# A minibinder on the helical face of a polyketide cyclase family protein

The binder covered a largely helical patch of its target, where leucine, proline and phenylalanine side chains formed a nonpolar surface accompanied by several arginines. The target was a Planctomycetota protein of the polyketide cyclase / dehydrase and lipid transport family, and the binder was a helical miniprotein of 78 residues.

Target sequence: MKPITFSCEARLGLTPEEIARLILDLDRWPDFEGYGPLPGIRAAAFEARTPEVVGTVIRVSNTDGSSHTEEVVEWDPERRLRLRMGGFSPPLSRLATGFDETWEFEQGAGLTRVVRSFALHPRSSAGRPFLRLISLLLRRAIARHLRQMKEAGRTDQNPLAPQANEAGRTSGS

Starting binder sequence: KSEVLDRKWNQMMAAFGADSTPEGLKRRFVSFVESLAASSDPEVQEFLQEFKEVMEEDDGEMDPEELAIIRRIVREAQ

Structure prediction before any mutation:
């Protein structure tokens, strides 16, 4: 069955390696606010952690009580990161087998071009229209999150604010 | 953010969780689209317009009967 896909793009003041570090900083995952009825993230925790990062599994609890896992399946922090989302709580588990998220980076002129691409895998054709609705909300949520990261990147480039604790980074979801 | 969109979505998701058969999903989806089309909230109408555009670019994966129903509802809402 053909996946439902979309992409969002931004230019950030963070390097690809800084972005990769923020993705692994689970205390920042609640910066993902969701959009409308699509929930934000309440908390995230490692279920498994590998030295290579690939194979790392993160358990996510969302603000509406739903949950899912995210597994790192590719980790090239200078170029591309890929996460596989699964283990969805109901009712999303009845609509999708999983989501794939890809981060792609291209650095130039002191900025990093970031493309975040998603593939939503329908469980059935009957549920496909619901996944298209979810994809519209998710695209808006991801665009909001990229704006937060853009604002945080400008702050993090300020010498008077060397810590990344104020970065608007959220989960790789 | 639209409180109206949030309520309609939550009503749909609650009904969806109760019946996941293909027929049940179809009824829930059609009812949801009708509810969006009937709303005067500008954010709901903006969301519906974006959805119309995505559905008109259909990739052949959608049930033809369901697509025809959605197109009719969208046309009548204009």
């Amino acid at each position: 069955m053909k996946p439902i896909t979309f992409s969002c793009e931004a230019r950030l003041g963070l390097t690809p390696e800084e972005i990769a570090r923020l993705i692994l900083d689970l205390d920042r995952w609640p910066d993902f606010e969701g959009y409308g009825p699509l929930p934000g993230i309440r908390a995230a925790a490692f279920e498994a952690r590998t030295p290579e990062v690939v194979g790392t599994v993160i358990r996510v609890s969302n603000t509406d009580g739903s949950s899912h896992t995210e597994e790192v399946v590719e980790w090239d922090p200078e170029r591309r990161l890929r996460l596989r989302m699964g283990g969805f709580s109901p009712p999303l588990s009845r609509l999708a087998t999983g989501f794939d998220e890809t981060w792609e980076f291209e650095q130039g002129a002191g900025l990093t071009r970031v493309v975040r691409s998603f593939a939503l895998h329908p469980r059935s054709s009957a549920g496909r229209p619901f996944l298209r609705l979810i994809s519209l909300l998710l695209r808006r949520a991801i665009a909001r999150h990229l704006r937060q990261m853009k604002e945080a990147g400008r702050t993090d480039q300020n010498p008077l604010a060397p810590q990344a604790n104020e970065a608007g980074r959220t989960s790789g979801s | 953010k639209s409180e109206v969109l949030d309520r309609k979505w939550n009503q749909m998701m609650a009904a969806f969780g109760a019946d996941s058969t293909p027929e049940g999903l179809k009824r829930r989806f059609v009812s949801f689209v009708e509810s969006l089309a009937a709303s005067s909230d500008p954010e709901v109408q903006e969301f519906l317009q974006e959805f119309k555009e995505v559905m008109e670019e259909d990739d052949g994966e959608m049930d033809p009967e369901e697509l025809a129903i959605i197109r009719r509802i969208v046309r009548e809402a204009q």

Every complex described here was modelled, and every binding outcome was predicted from those models, not measured. Each mutant was built on the running best, initially the starting design.

## 1. Mutant F16W, M55E

The predicted grip of the F16W, M55E mutant on the target loosened. In binder helix 1, Trp16 kept phenylalanine's contacts with target Pro91, Leu95 and Phe130 but lost Arg94. In helix 3, Glu55 only grazed target Arg132, against which methionine had rested. Either loss may have mattered, and neither swap was kept.

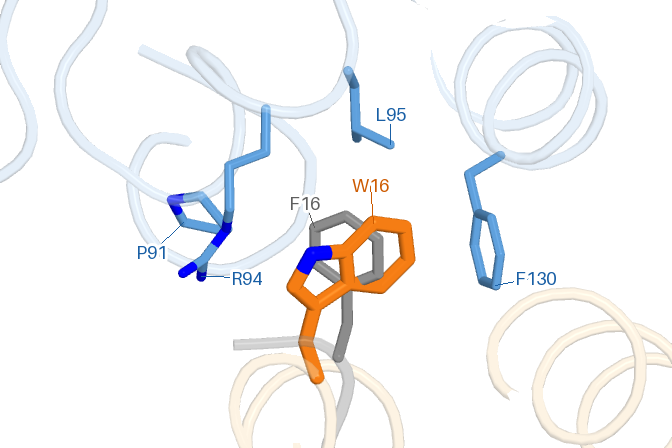
F16W is shown with the old side chain in gray, the new one in orange, and target Pro91, Arg94, Leu95 and Phe130 in blue. Here and below, any dashes link polar atoms that lie close in one sampled model; some don't hold up in repeat predictions, and the text doesn't count them.

## 2. Mutant W9V

For W9V, the computed binding outlook was likely neutral. Trp9 in binder helix 1 had spanned target Pro37, Leu133, Ile134 and Leu137, whereas valine reached only Pro37. The contacts did not explain why so much packing could be spared. Trp9 stayed.

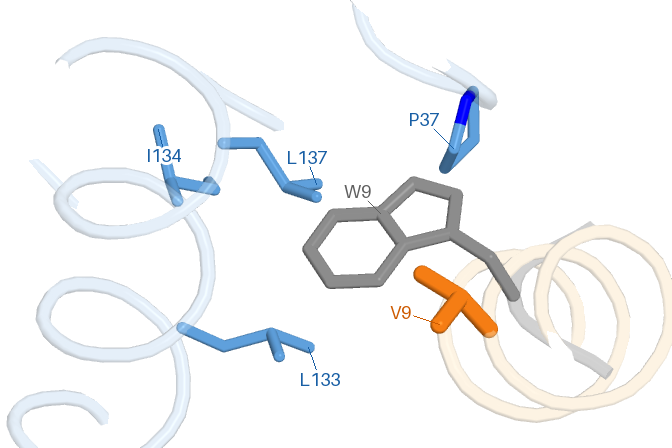
W9V is shown with target Pro37, Leu133, Ile134 and Leu137.

## 3. Mutant S20L

With S20L, the binder's predicted hold on the target was essentially unchanged. Ser20, in a binder loop, had only brushed target Arg94, and the longer leucine lay against it. The added contact brought no evident benefit, and serine was retained.

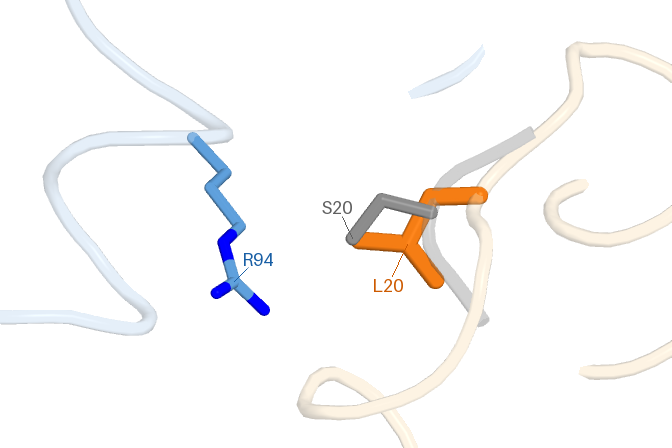
S20L is shown beside target Arg94.

## 4. Mutant K1S, D6V

K1S and D6V on the binder raised predicted binding above the running best. Serine at the binder's amino terminus removed a positively charged side chain from the vicinity of target Arg144. In helix 1, Val6 settled against target Gly36 and Pro37, a loop that aspartate had scarcely reached. Reduced repulsion, better nonpolar packing or both could have helped. The pair was carried forward.

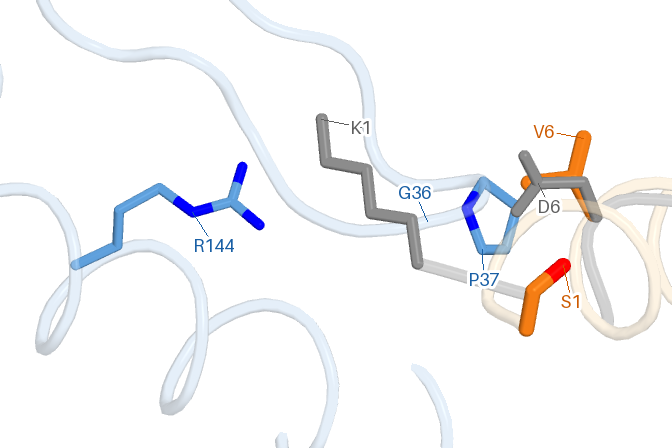
D6V and K1S are shown with target Gly36, Pro37 and Arg144.

## 5. Mutant E50Y, D58W

E50Y and D58W were predicted to make the design bind far worse. In binder helix 3, Glu50 had formed salt bridges with target Arg139 and Arg140, and Asp58 with target Arg132. The aromatic replacements still touched Arg140 and Arg132 but offered no countercharge, and position 50 also left target Leu136. Lost charge pairing was a plausible cause, and both swaps were dropped.

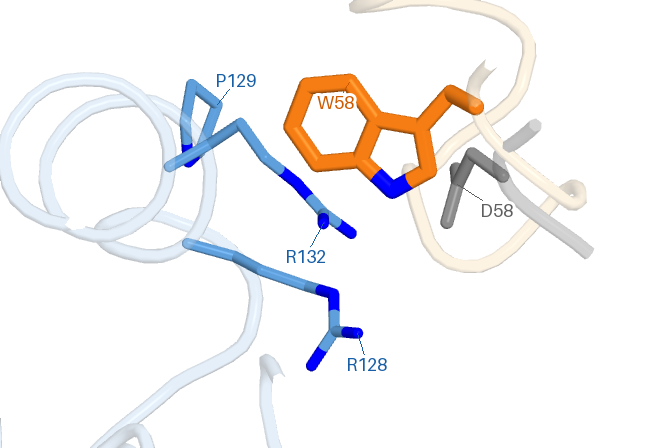
D58W is shown with target Arg128, Pro129 and Arg132.

## 6. Mutant F16D, F47M

Judged against the running best, the F16D, F47M mutant's modelled hold was looser. Binder Asp16 gave up the ring's contacts with target Pro91, Arg94 and Leu95. In helix 3, Met47 kept target Leu137 but lost Leu133 and Leu136. Nonpolar contact thinned at both sites, so neither swap could be blamed alone. The running best stood.

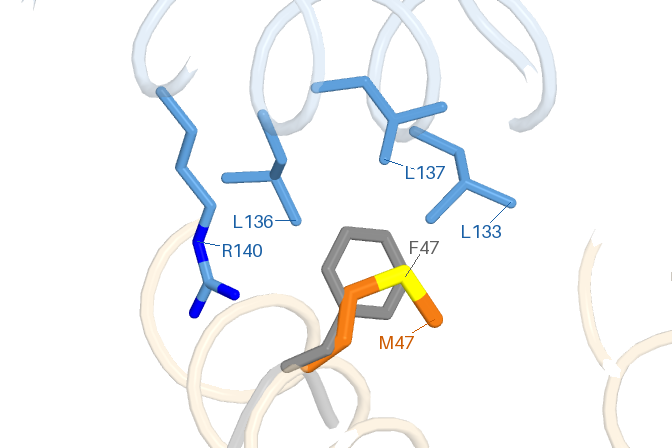
F47M is shown with target Leu133, Leu136, Leu137 and Arg140.

## 7. Mutant F16S

The computed grip of the F16S mutant slackened. Binder Phe16 had leaned on target Pro91, Arg94 and Leu95, while the small, polar serine found no lasting partner. This isolated swap suggested that the site needed nonpolar surface, and it was not kept.

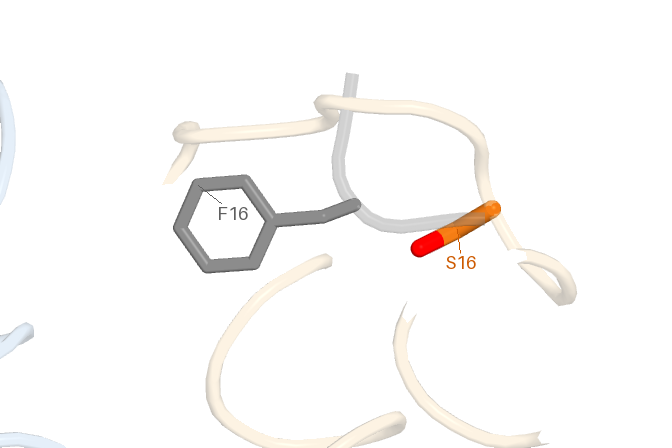
F16S is shown with the old binder laid onto the new pose and no target residue near enough to draw.

## 8. Mutant F16V

For F16V, the predicted binding outlook was strongly positive. Valine left target Pro91 and Arg94, kept Leu95 and gained Phe130. Elsewhere, binder Met13, Ser20 and Lys26 came against target Leu95, Arg94 and Ala126, respectively. A compact, branched side chain may have let the surfaces close up while supplying the hydrophobic contact that serine lacked. F16V joined the running best.

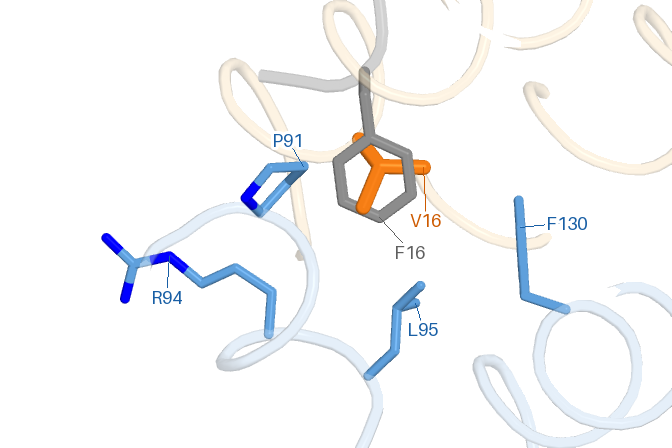
F16V is shown with target Pro91, Arg94, Leu95 and Phe130.

## 9. Mutant V16W, M62N

With V16W and M62N, the binder's expected hold loosened. Trp16 touched target Leu95 and Phe130 as valine had, but the contacts just gained by binder Met13, Ser20 and Lys26 disappeared, as though the large ring propped the surfaces apart. Asn62, in a binder loop, also lost methionine's contact with target Pro129. Both swaps were discarded.

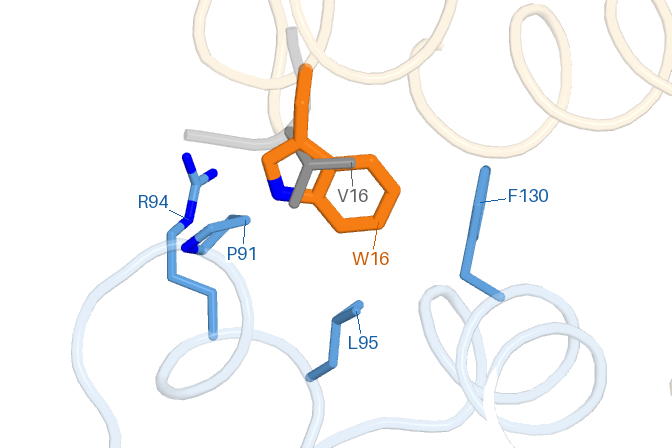
V16W is shown with target Pro91, Arg94, Leu95 and Phe130.

## 10. Mutant D59T

D59T on the binder left predicted binding level with the running best. In this background, neither aspartate nor threonine at this helix 3 position engaged the target consistently. A salt bridge appeared between binder Asp58 and target Arg128 without evident benefit, and Asp59 remained.

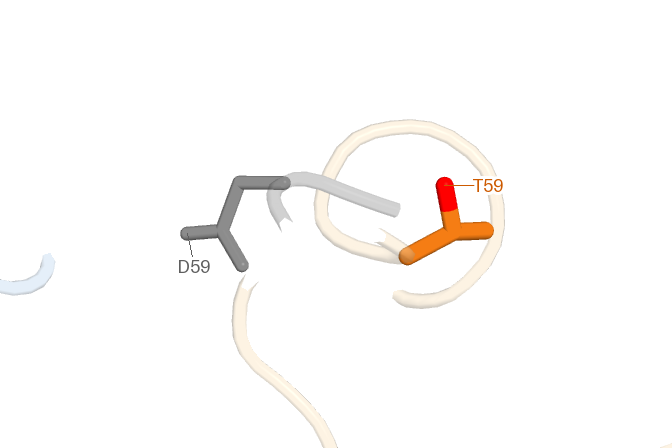
D59T is shown with the old binder superimposed on the new pose and no target residue within drawing range.

## 11. Mutant G17N, F51T

G17N and F51T were predicted to make the design bind better. In binder helix 1, Gly17 had only skimmed target Pro91, whereas asparagine rested on it and hydrogen-bonded to target Arg94, including through backbone.

In helix 3, the smaller Thr51 kept target Leu133 but released Arg132 and Leu136. Binder Phe47 and Glu50 also left Leu136, while Met55 gained target Pro129 and Arg132, and Glu57 formed a salt bridge with that arginine. The benefit could have come from the hydrogen bonds, the rearranged helix contacts or both. The two swaps were carried forward together.

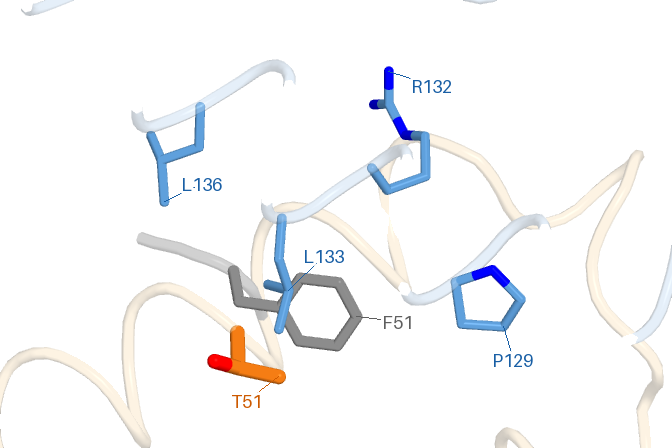
F51T is shown with target Pro129, Arg132, Leu133 and Leu136.

## 12. Mutant F29L

Against the running best, the F29L mutant's computed hold was neither firmer nor looser. Leu29 in binder helix 2 kept target Pro129 and Phe130 but no longer reached Leu133. Gains elsewhere, such as binder Leu25 meeting target Leu95, may have offset this and other losses. Phe29 was retained.

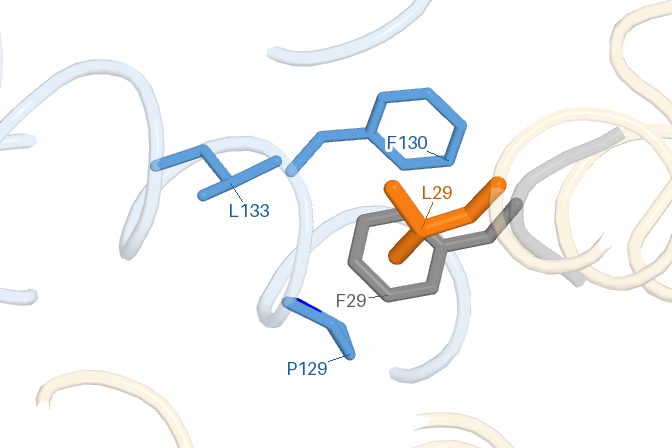
F29L is shown with target Pro129, Phe130 and Leu133.

## 13. Mutant N17V, D58N

The predicted grip of the N17V, D58N mutant neither tightened nor loosened. Binder Val17 gave up hydrogen bonding to target Arg94 and lay across Pro90 and Pro91. Binder Asn58 still touched target Arg132 but lost the salt bridges to it and to Arg128. New packing may have balanced the polar losses, or those bonds may have contributed little. Neither swap was adopted.

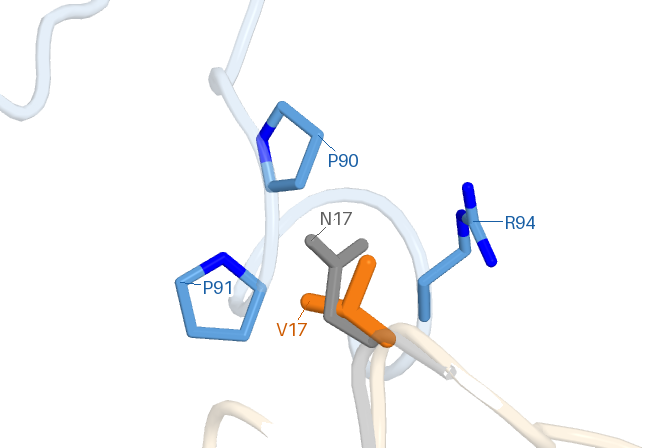
N17V is shown with target Pro90, Pro91 and Arg94.

## 14. Mutant D58Y, E61D

For D58Y with E61D, the modelled binding outlook was likely negative. In binder helix 3, Tyr58 replaced the salt bridges to target Arg128 and Arg132 with simple packing. Glu61 had rested against target Lys2 and Arg128, whereas Asp61 formed salt bridges with Lys2 and Arg132 and a backbone hydrogen bond with Arg128. These gains apparently fell short of the losses, which included binder Glu57's bridge to Arg132 and Asn17's backbone bond to target Arg94. The pair was dropped.

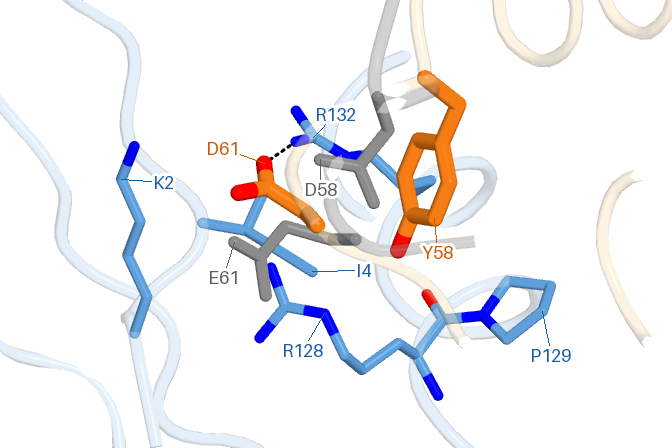
D58Y and E61D are shown with target Lys2, Ile4, Arg128, Pro129 and Arg132.

## 15. Mutant V16W, E61Y

With V16W and E61Y, the binder's predicted hold loosened greatly. Trp16 added target Pro91 to valine's contacts, but binder Met13 and Leu25 lost target Leu95 and Phe130, respectively, and Asn17 lost its backbone bond to target Arg94. Binder Tyr61 stayed against target Lys2 and Arg128 without glutamate's complementary charge. Crowding and lost attraction were both plausible causes, and neither swap was kept.

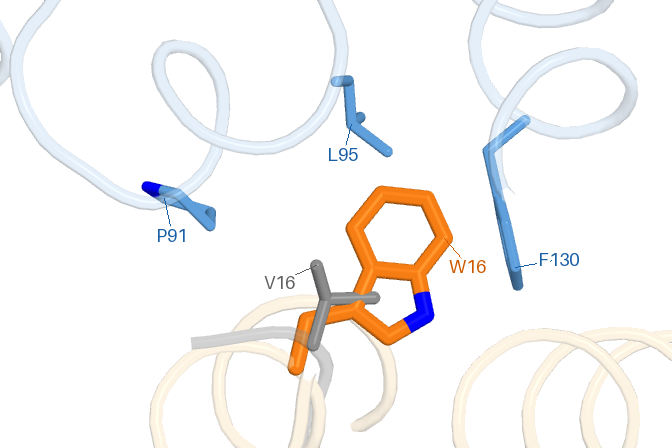
V16W is shown with target Pro91, Leu95 and Phe130.

## 16. Mutant D58M

D58M on the binder left computed binding flat relative to the running best. Methionine forfeited the salt bridges to target Arg128 and Arg132 but lay along both residues and Pro129. Charge at this position therefore seemed dispensable, perhaps because a flexible chain could fit against the arginines' aliphatic stems. Asp58 stayed.

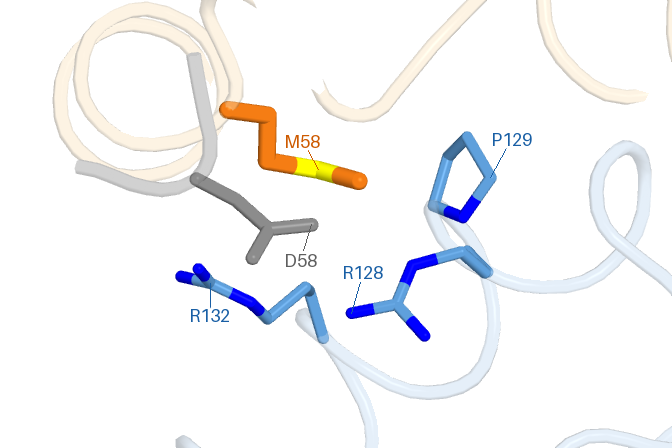
D58M is shown with target Arg128, Pro129 and Arg132.

## 17. Mutant E57D, E61D

With E57D and E61D, the design was predicted to bind much as before. Both swaps shortened acidic side chains in binder helix 3. Asp57 lost the salt bridge to target Arg132, while Asp61 left target Lys2 and gained a bridge to Arg128. The changes may have cancelled, and both glutamates were retained.

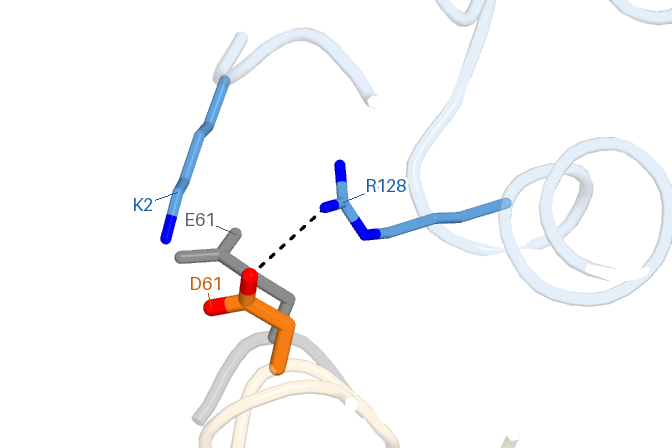
E61D is shown with target Lys2 and Arg128.

## 18. Mutant F47L, T51R

Judged against the running best, the F47L, T51R mutant's predicted hold was far looser. Both helix 3 positions kept target Leu133 and gained Leu136, and Arg51 also met target Arg132. However, binder Val54 lost Leu136, and Met55 lost target Pro129 and Arg132. A long, positive side chain beside a target arginine may have disturbed the fit, although F47L could also have contributed. Both swaps were set aside.

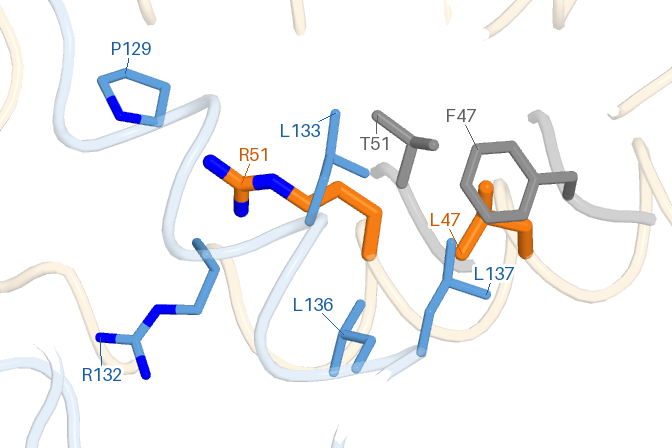
F47L and T51R are shown with target Pro129, Arg132, Leu133, Leu136 and Leu137.

## The resulting design and the target's preferences

The best design overall was mutant 11, which carried K1S, D6V, F16V, G17N and F51T. It was predicted to bind far better than the start, and its interface was modelled with confidence.

Final binder sequence: SSEVLVRKWNQMMAAVNADSTPEGLKRRFVSFVESLAASSDPEVQEFLQETKEVMEEDDGEMDPEELAIIRRIVREAQ

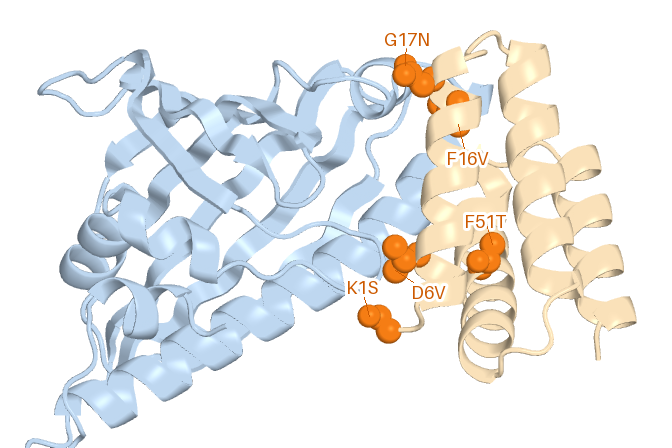
The whole final complex is shown with the target in pale blue, the binder in pale orange, and the side chains that differ from the start as orange spheres.

The predictions favored a nonpolar core over target Leu95, Phe130 and Leu133, supplied by binder Trp9, Met12, Met13, Val16, Leu25, Phe29, Phe32 and Phe47. The clearest preference was for a compact hydrophobic residue at position 16, where valine far surpassed phenylalanine and serine fell short of it. Positions 9 and 29 tolerated smaller nonpolar side chains.

Around that core, the models favored an uncharged residue 1 together with valine at 6 near target Pro37, and asparagine at 17 near target Arg94 together with a small threonine at 51. Acidic binder residues 50, 57, 58 and 61 faced target Arg140, Arg132, Arg128 and Lys2, although not every salt bridge or hydrogen bond was needed.

Besides serine at 16, the predictions disfavored mutants with tryptophan or aspartate there, aromatic rings in place of the acids at 50, 58 or 61, or arginine at 51. Each of these came with a second swap, so they remained cautions about combinations.